# Mutations in a minibinder against a DUF1798 family protein

Target, a DUF1798 family protein from Bacillales: MLDKIYMETLTVQLLQFTEKADKIYESVREEGKERDFYREVKPFVDEVDAVLKLWTPNMREWMKAEEFTHLFPQQIEQTANNLADVVVQAFFPKTSYKRFKSHIQSVRFILQNVLTEIQHKL

Starting binder, 82 residues: SLEEEQVPLNEGEAERLRATLAEFKRQADEAAKDLSPDMGGLYNLALQMVAEGKKATTRGQANEVVADFKMFAERMKRSAAQ

The predicted pose of the binder on its target:
């Protein structure tokens, strides 16, 4: 049986990671310096990837079992891939500002919709 | 498993790791000639990963360095293509 509160917790964590990546990018862009891979980049990316590895397949299975009104399964995969990419890209000052912000906004939008639908199903 | 990750590299595995790290270094050197923003990031990543990979003594450490390089290179390349 799917644990809906667990899925809510994971979705909130992904939203927090999204906001953290946005803040990291602003800081990295302002300083113009790349961050240390083993001290900063890898720990954060690994943390995000660990949650995505739990969230993505559980959302996929849940959407097979229950209808989500404003979401399609393809959006789950795309959002997971986009978040995985942006959390790496956030650490590099040469990452395109326009494309990065667009991807952050898209990820935030879908995750907020997911969270809302999960909370309605609780 | 955690037990498999702690297995020391045998001689063949260590040799394959060294060859893989040499290939990462070669890719980094080629990227440095480009001086593009996305290649600059890959170069710095590759240098750090090669240095860490040279310290690897277990299967887990070796696998992690190789996986890290492939993952980060792929995600940086997708950024450039977008």
């Amino acid at each position: 049986m799917l644990d809906k509160i667990y899925m809510e917790t994971l979705t909130v964590q992904l939203l927090q990671f999204t906001e953290k990546a946005d803040k990291i990018y602003e800081s990295v862009r302002e300083e113009g310096k790349e961050r240390d891979f083993y001290r900063e980049v890898k720990p954060f990316v690994d943390e995000v990837d660990a949650v995505l590895k739990l969230w993505t397949p559980n959302m996929r299975e849940w959407m097979k079992a229950e209808e989500f009104t404003h979401l399609f399964p393809q959006q789950i995969e795309q959002t997971a891939n986009n978040l995985a990419d942006v959390v790496v890209q956030a650490f590099f000052p040469k990452t395109s500002y326009k494309r990065f912000k667009s991807h952050i906004q898209s990820v935030r939008f879908i995750l907020q919709n997911v969270l809302t639908e999960i909370q309605h199903k609780l | 498993s955690l037990e498999e990750e702690q297995v020391p590299l045998n001689e063949g595995e260590a040799e394959r790791l060294r060859a893989t790290l040499a290939e990462f270094k070669r890719q980094a050197d080629e990227a440095a000639k480009d001086l593009s923003p996305d290649m600059g990031g890959l170069y710095n990543l590759a240098l750090q990963m090669v240095a860490e990979g040279k310290k690897a003594t277990t299967r887990g450490q070796a696998n992690e360095v190789v996986a890290d390089f492939k993952m980060f290179a792929e995600r940086m390349k997708r950024s450039a293509a977008q």

The site combines hydrophobic and aromatic target residues (F37, Y38, V41, V45, V88 and F92) with charged ones (K42, D49, D85 and R99). Binder helix 3 rests against the aromatic rings, while helix 4 adds packing and salt bridges.

All structures and binding effects here are computed, and none of the binders has been made or assayed. Each candidate is built on and compared with the incumbent, the best design so far.

## E52Q/E64M/F72R/R75K

With E52Q/E64M/F72R/R75K, predicted affinity falls. The candidate cannot be placed reliably, so only the old contacts offer clues. Binder E64 and R75 form salt bridges with target K42 and D49, respectively, and binder F72 lies against target F37 and V88. Losing an ion pair or putting a charge on hydrophobic surface could each be costly.

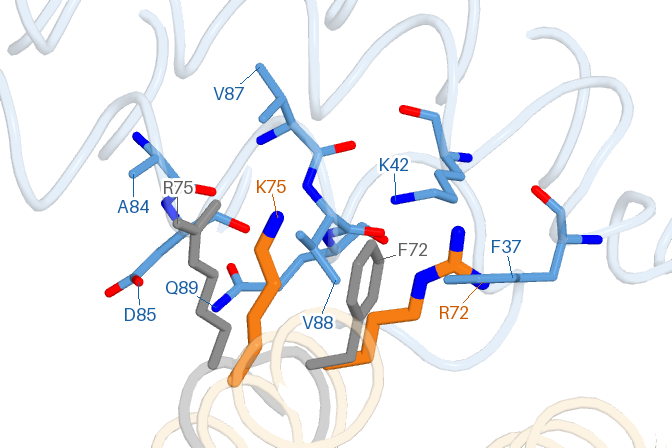
R75K and F72R, overlaid on the earlier pose, near target F37, D85 and V88, with old side chains gray, new ones orange and target residues blue. The close-ups each come from a single predicted structure, whose polar contacts are dashed; a bond that most other predictions lack is treated as absent in the text.

## R75F

R75F is expected to be a weaker binder than the start, and its binding geometry is uncertain. The original arginine on helix 4 pairs with target D49 and hydrogen bonds to the backbone of target A84. Phenylalanine can do neither, which probably explains the loss.

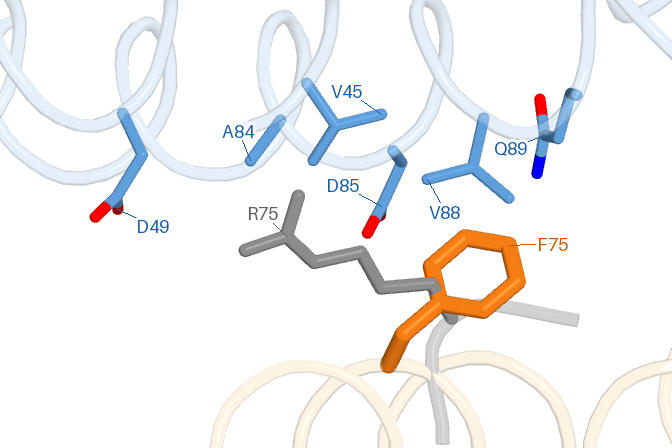
R75F beside target D49, A84, D85 and V88.

## E52D

By the model, E52D makes binding less likely. Binder E52, on helix 3, leans on target Y38, while the mutant has no dependable placement. Aspartate keeps the charge but is one methylene shorter, suggesting that reach matters here.

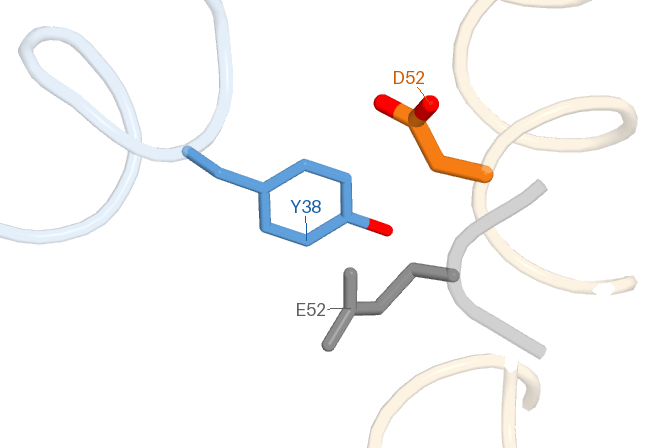
E52D next to target Y38.

## G41Y

G41Y leaves predicted affinity about level, and the start remains the incumbent. The helix 3 glycine only grazes target E34 and F92, whereas tyrosine lies against both and reaches target P93. The added contact brings no evident benefit.

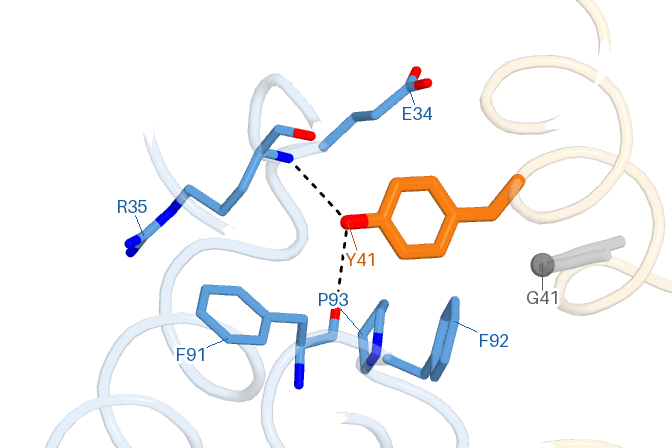
G41Y with target E34, F92 and P93.

## M39L

Predicted affinity rises sharply with M39L, which becomes the incumbent. In the loop before helix 3, methionine has no lasting contact with the target, but leucine settles against target Q89 and R99. Its branched, less flexible side chain may seat more readily on their aliphatic portions. Helix 4 contacts also change, with binder R78 gaining target N81 and binder F72 loosening from target V88.

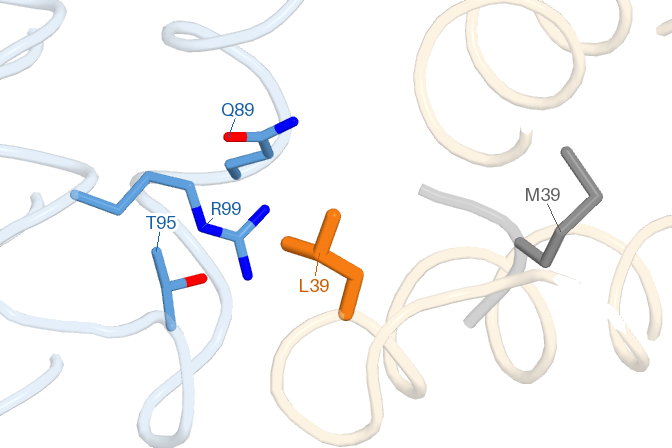
M39L near target Q89, T95 and R99, with the old binder overlaid on the new pose.

## G41L

G41L is predicted to bind much more weakly and is dropped. Leucine meets target E34, F92 and P93, while binder D38 loses its hold on target T95, S96 and R99. Tyrosine at the same position is tolerated in the starting background, so disturbance of the neighboring loop is a likelier cause than bulk alone.

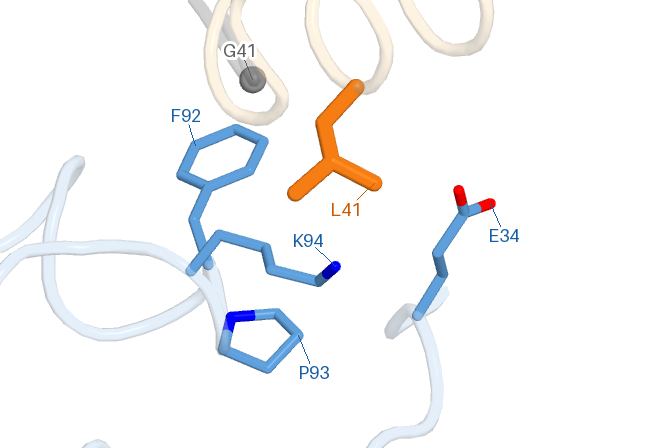
G41L with target E34, F92, P93 and K94.

## F72I

F72I is expected to be a far stronger binder and is carried forward. Contact at this helix 4 position is marginal both before, with target V88, and after, with target F37. Neighboring binder M71 moves from target K53 onto F37 and V45, although binder E64 loses its salt bridge to target K42. The smaller side chain may let the helix fit the hydrophobic surface better.

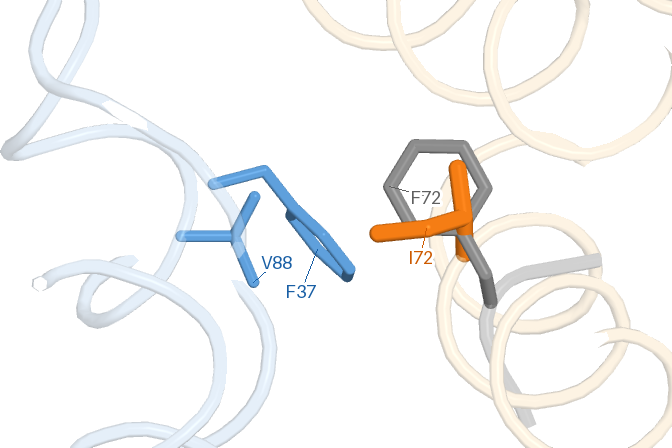
F72I near target F37 and V88.

## L42F

With L42F, predicted affinity falls steeply, so the incumbent stays. Leucine on helix 3 sits against target F92, which the larger ring only brushes. Binder D38 also loses target T95 and S96, suggesting that in this background the ring displaces the adjacent loop.

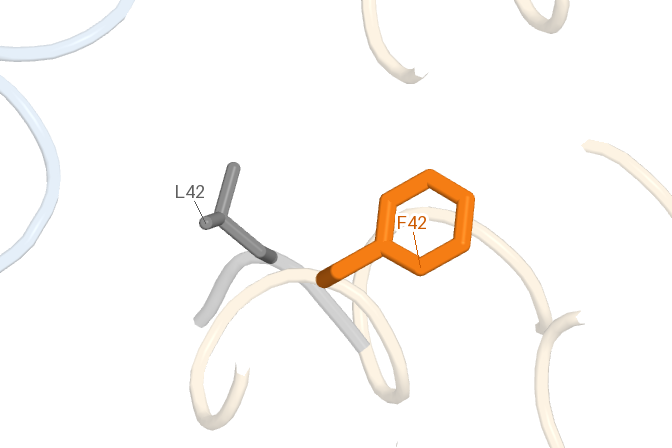
L42F, with the old binder overlaid on the new pose and no target residue near enough to draw.

## L45M

The L45M candidate is less likely to bind, by the model, and is set aside. Methionine keeps this helix 3 position's contacts with target F37 and F92 and adds V41, so the contacts do not explain the decline. The cost of ordering a more flexible side chain is one possibility.

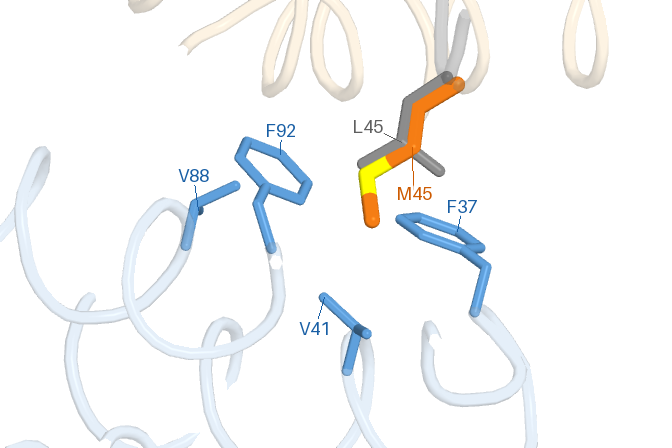
L45M among target F37, V41, V88 and F92.

## G41Y/L45Y/R78M/S79A

G41Y/L45Y/R78M/S79A is expected to be a much weaker binder, and no trustworthy complex emerges. Tyrosine may crowd the space binder L45 occupies against target F37 and F92, and R78M removes the charge that pairs with target D85. Binder G41 and S79 have only slight contacts to lose, but the individual effects cannot be separated.

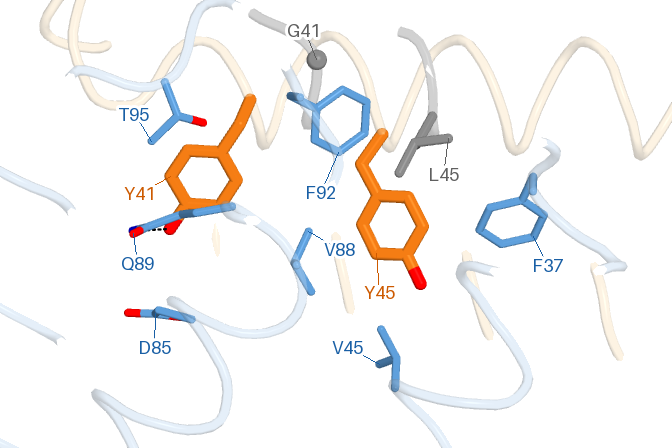
L45Y and G41Y with target F37, V88, Q89 and F92.

## S36P/L42F/M49I/E52Q

S36P/L42F/M49I/E52Q is predicted to bind more tightly, and the whole set enters the incumbent. Binder F42 now spreads over target V88, Q89 and F92. Binder I49 reaches target Y38 as well as F37, and binder Q52 stays on Y38. In the loop, proline gives up the serine's hydrogen bond to target R99, while on helix 3 binder Q48 gains hydrogen bonds to the target backbone at R35 and F37.

Since L42F alone is strongly unfavorable, its effect appears to depend on its companions. Proline might reshape the loop to accommodate the ring, but no single mutation can take the credit.

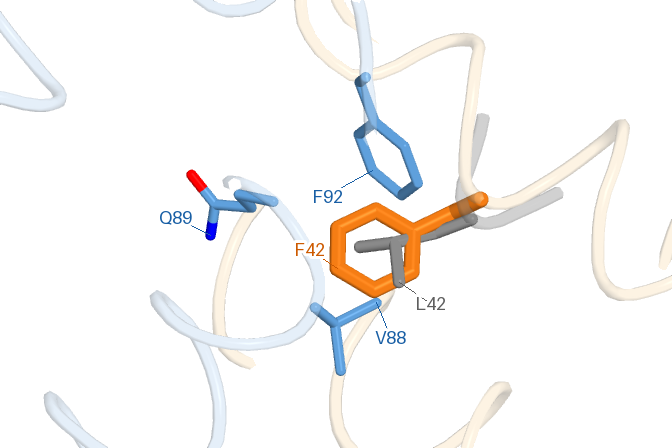
L42F against target V88, Q89 and F92.

## A19V

Predicted affinity is essentially unchanged by A19V, which is not kept. The position lies on helix 2, where neither alanine nor valine makes sustained contact with the target.

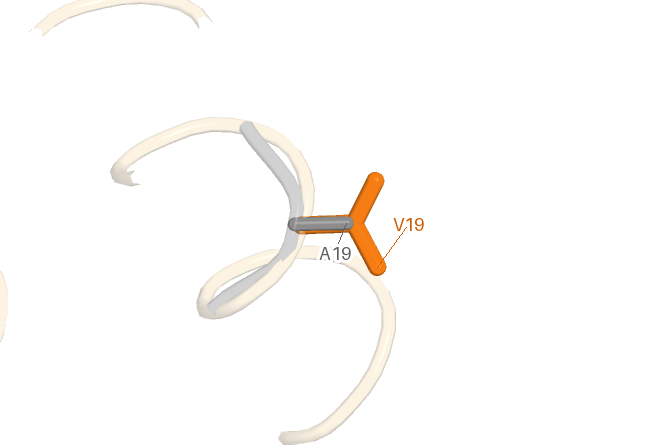
A19V, with no target residue close enough to show.

## R75Q

R75Q lowers predicted affinity, and arginine stays. Glutamine preserves the hydrogen bond to the backbone of target A84 and lies against D85 and V88, but the salt bridge to target D49 is gone. This points to a role for the charge itself.

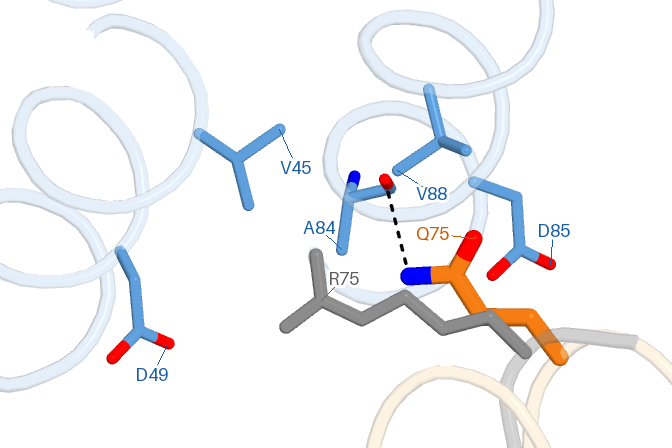
R75Q beside target D49, A84, D85 and V88.

## D38K/L45I/R78N/Q82K

By the model, D38K/L45I/R78N/Q82K is far less likely to bind. D38K replaces a salt bridge to target R99 with a close approach of positive charges, a plausible penalty. Binder I45 no longer reaches target V41, and binder N78 lets go of target N81 and D85. A new salt bridge from binder K82 to target D85 evidently does not compensate.

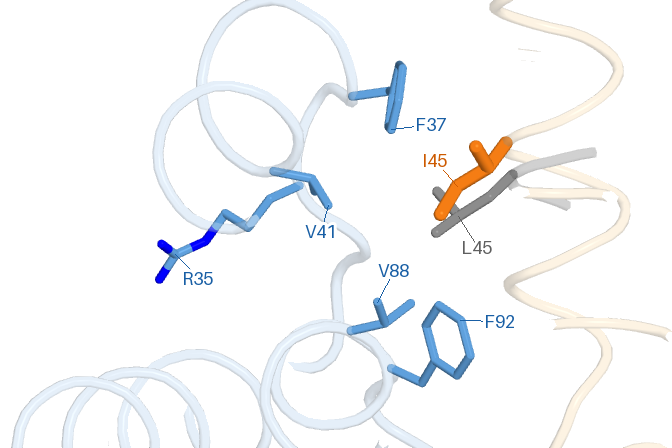
L45I among target F37, V41, V88 and F92.

## G40Q/V50I/Q52R/I72L

G40Q/V50I/Q52R/I72L is expected to bind about as well as the incumbent, which is retained. Binder positions 40 and 50 engage the target neither before nor after. Binder R52 keeps the contact with target Y38, consistent with length mattering more than charge there. I72L trades packing against target F37 for a glancing contact with V88.

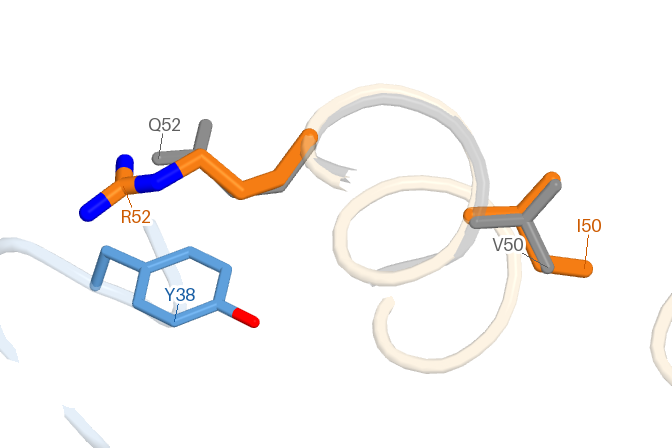
Q52R and V50I, shown with target Y38.

## L39Q/L45S/V65F/M71Q

A large fall in predicted affinity follows L39Q/L45S/V65F/M71Q. Binder S45 keeps target F37 but loses V41 and F92, binder Q71 leaves target F37 and V45, and position 39 swaps its packing against target Q89 for a backbone hydrogen bond. The lost hydrophobic contact probably outweighs the closer fit of binder F65 to target Y38.

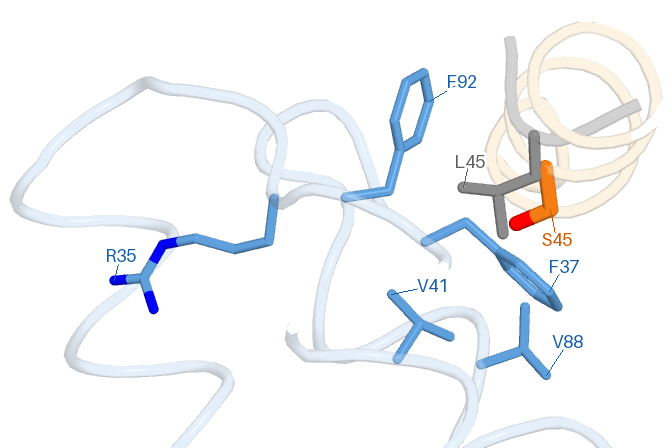
L45S among target F37, V41, V88 and F92.

## R75F in the current background

On the current incumbent, R75F is predicted to bind far more weakly. This time the ring can be placed, against target A84, D85 and V88, but both the D49 salt bridge and the A84 backbone hydrogen bond are lost. Glutamine keeps the latter and costs less, suggesting that each interaction contributes.

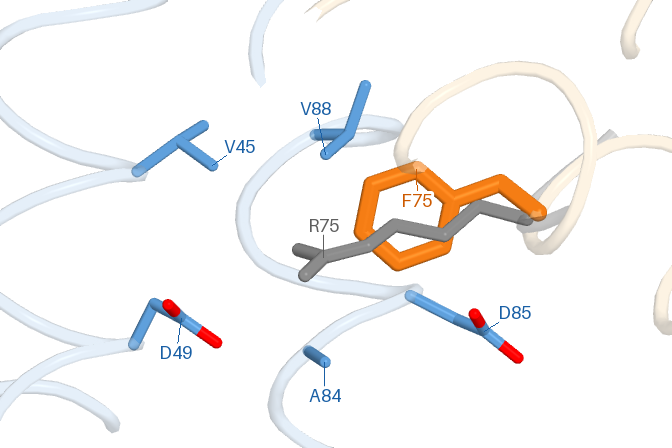
R75F with target V45, D49, A84, D85 and V88.

## V65I

V65I makes no appreciable difference to predicted affinity and is not adopted. At this helix 4 position, valine and isoleucine alike only skim target Y38.

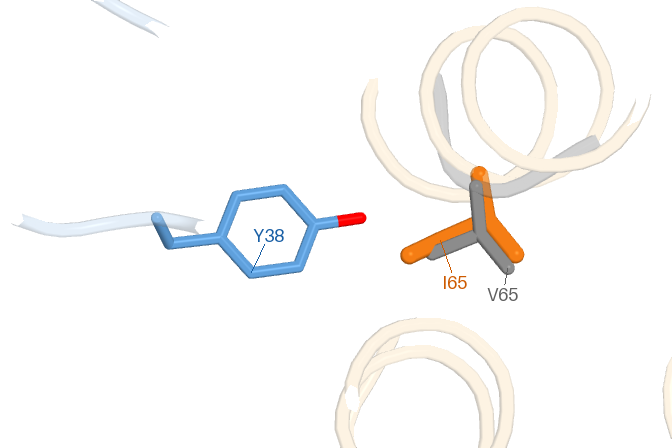
V65I near target Y38.

## The final design and what the target favors

The best design carries S36P/M39L/L42F/M49I/E52Q/F72I. It is predicted to bind far more tightly than the start, with a confidently modelled interface.

Final binder: SLEEEQVPLNEGEAERLRATLAEFKRQADEAAKDLPPDLGGFYNLALQIVAQGKKATTRGQANEVVADFKMIAERMKRSAAQ

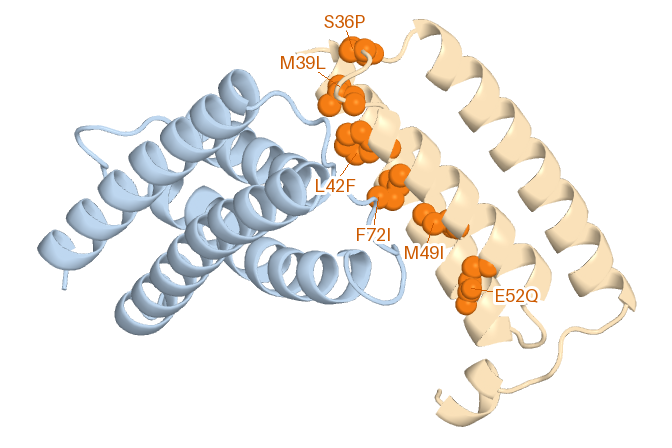
The final complex, with the target pale blue, the binder pale orange and side chains that differ from the start as orange spheres.

The predictions favor a closely fitted hydrophobic center over target F37, Y38, V41, V45, V88 and F92, supplied by binder F42, L45, I49, M71 and I72. Leucine is preferred to methionine at binder position 45, and also at 39, against target Q89. Isoleucine is preferred to phenylalanine at 72, while phenylalanine at 42 is supported only alongside S36P/M49I/E52Q.

Around this center they favor complementary charges, most clearly binder R75, which engages both target D49 and the A84 backbone. Binder D38 pairs with target R99, binder R78 with target D85, and binder E64 and D68 with target K42, though none of these is mutated alone. Binder Q48 hydrogen bonds to the target backbone, and position 52 appears to need a side chain long enough to lie on target Y38.

The predictions argue against removing the charge at binder position 75, shortening 52 to aspartate or placing leucine at 41. Less directly, they also disfavor polar replacements in the hydrophobic center, a positive charge facing target R99, and changes that pull the binder's D38 loop away from the target.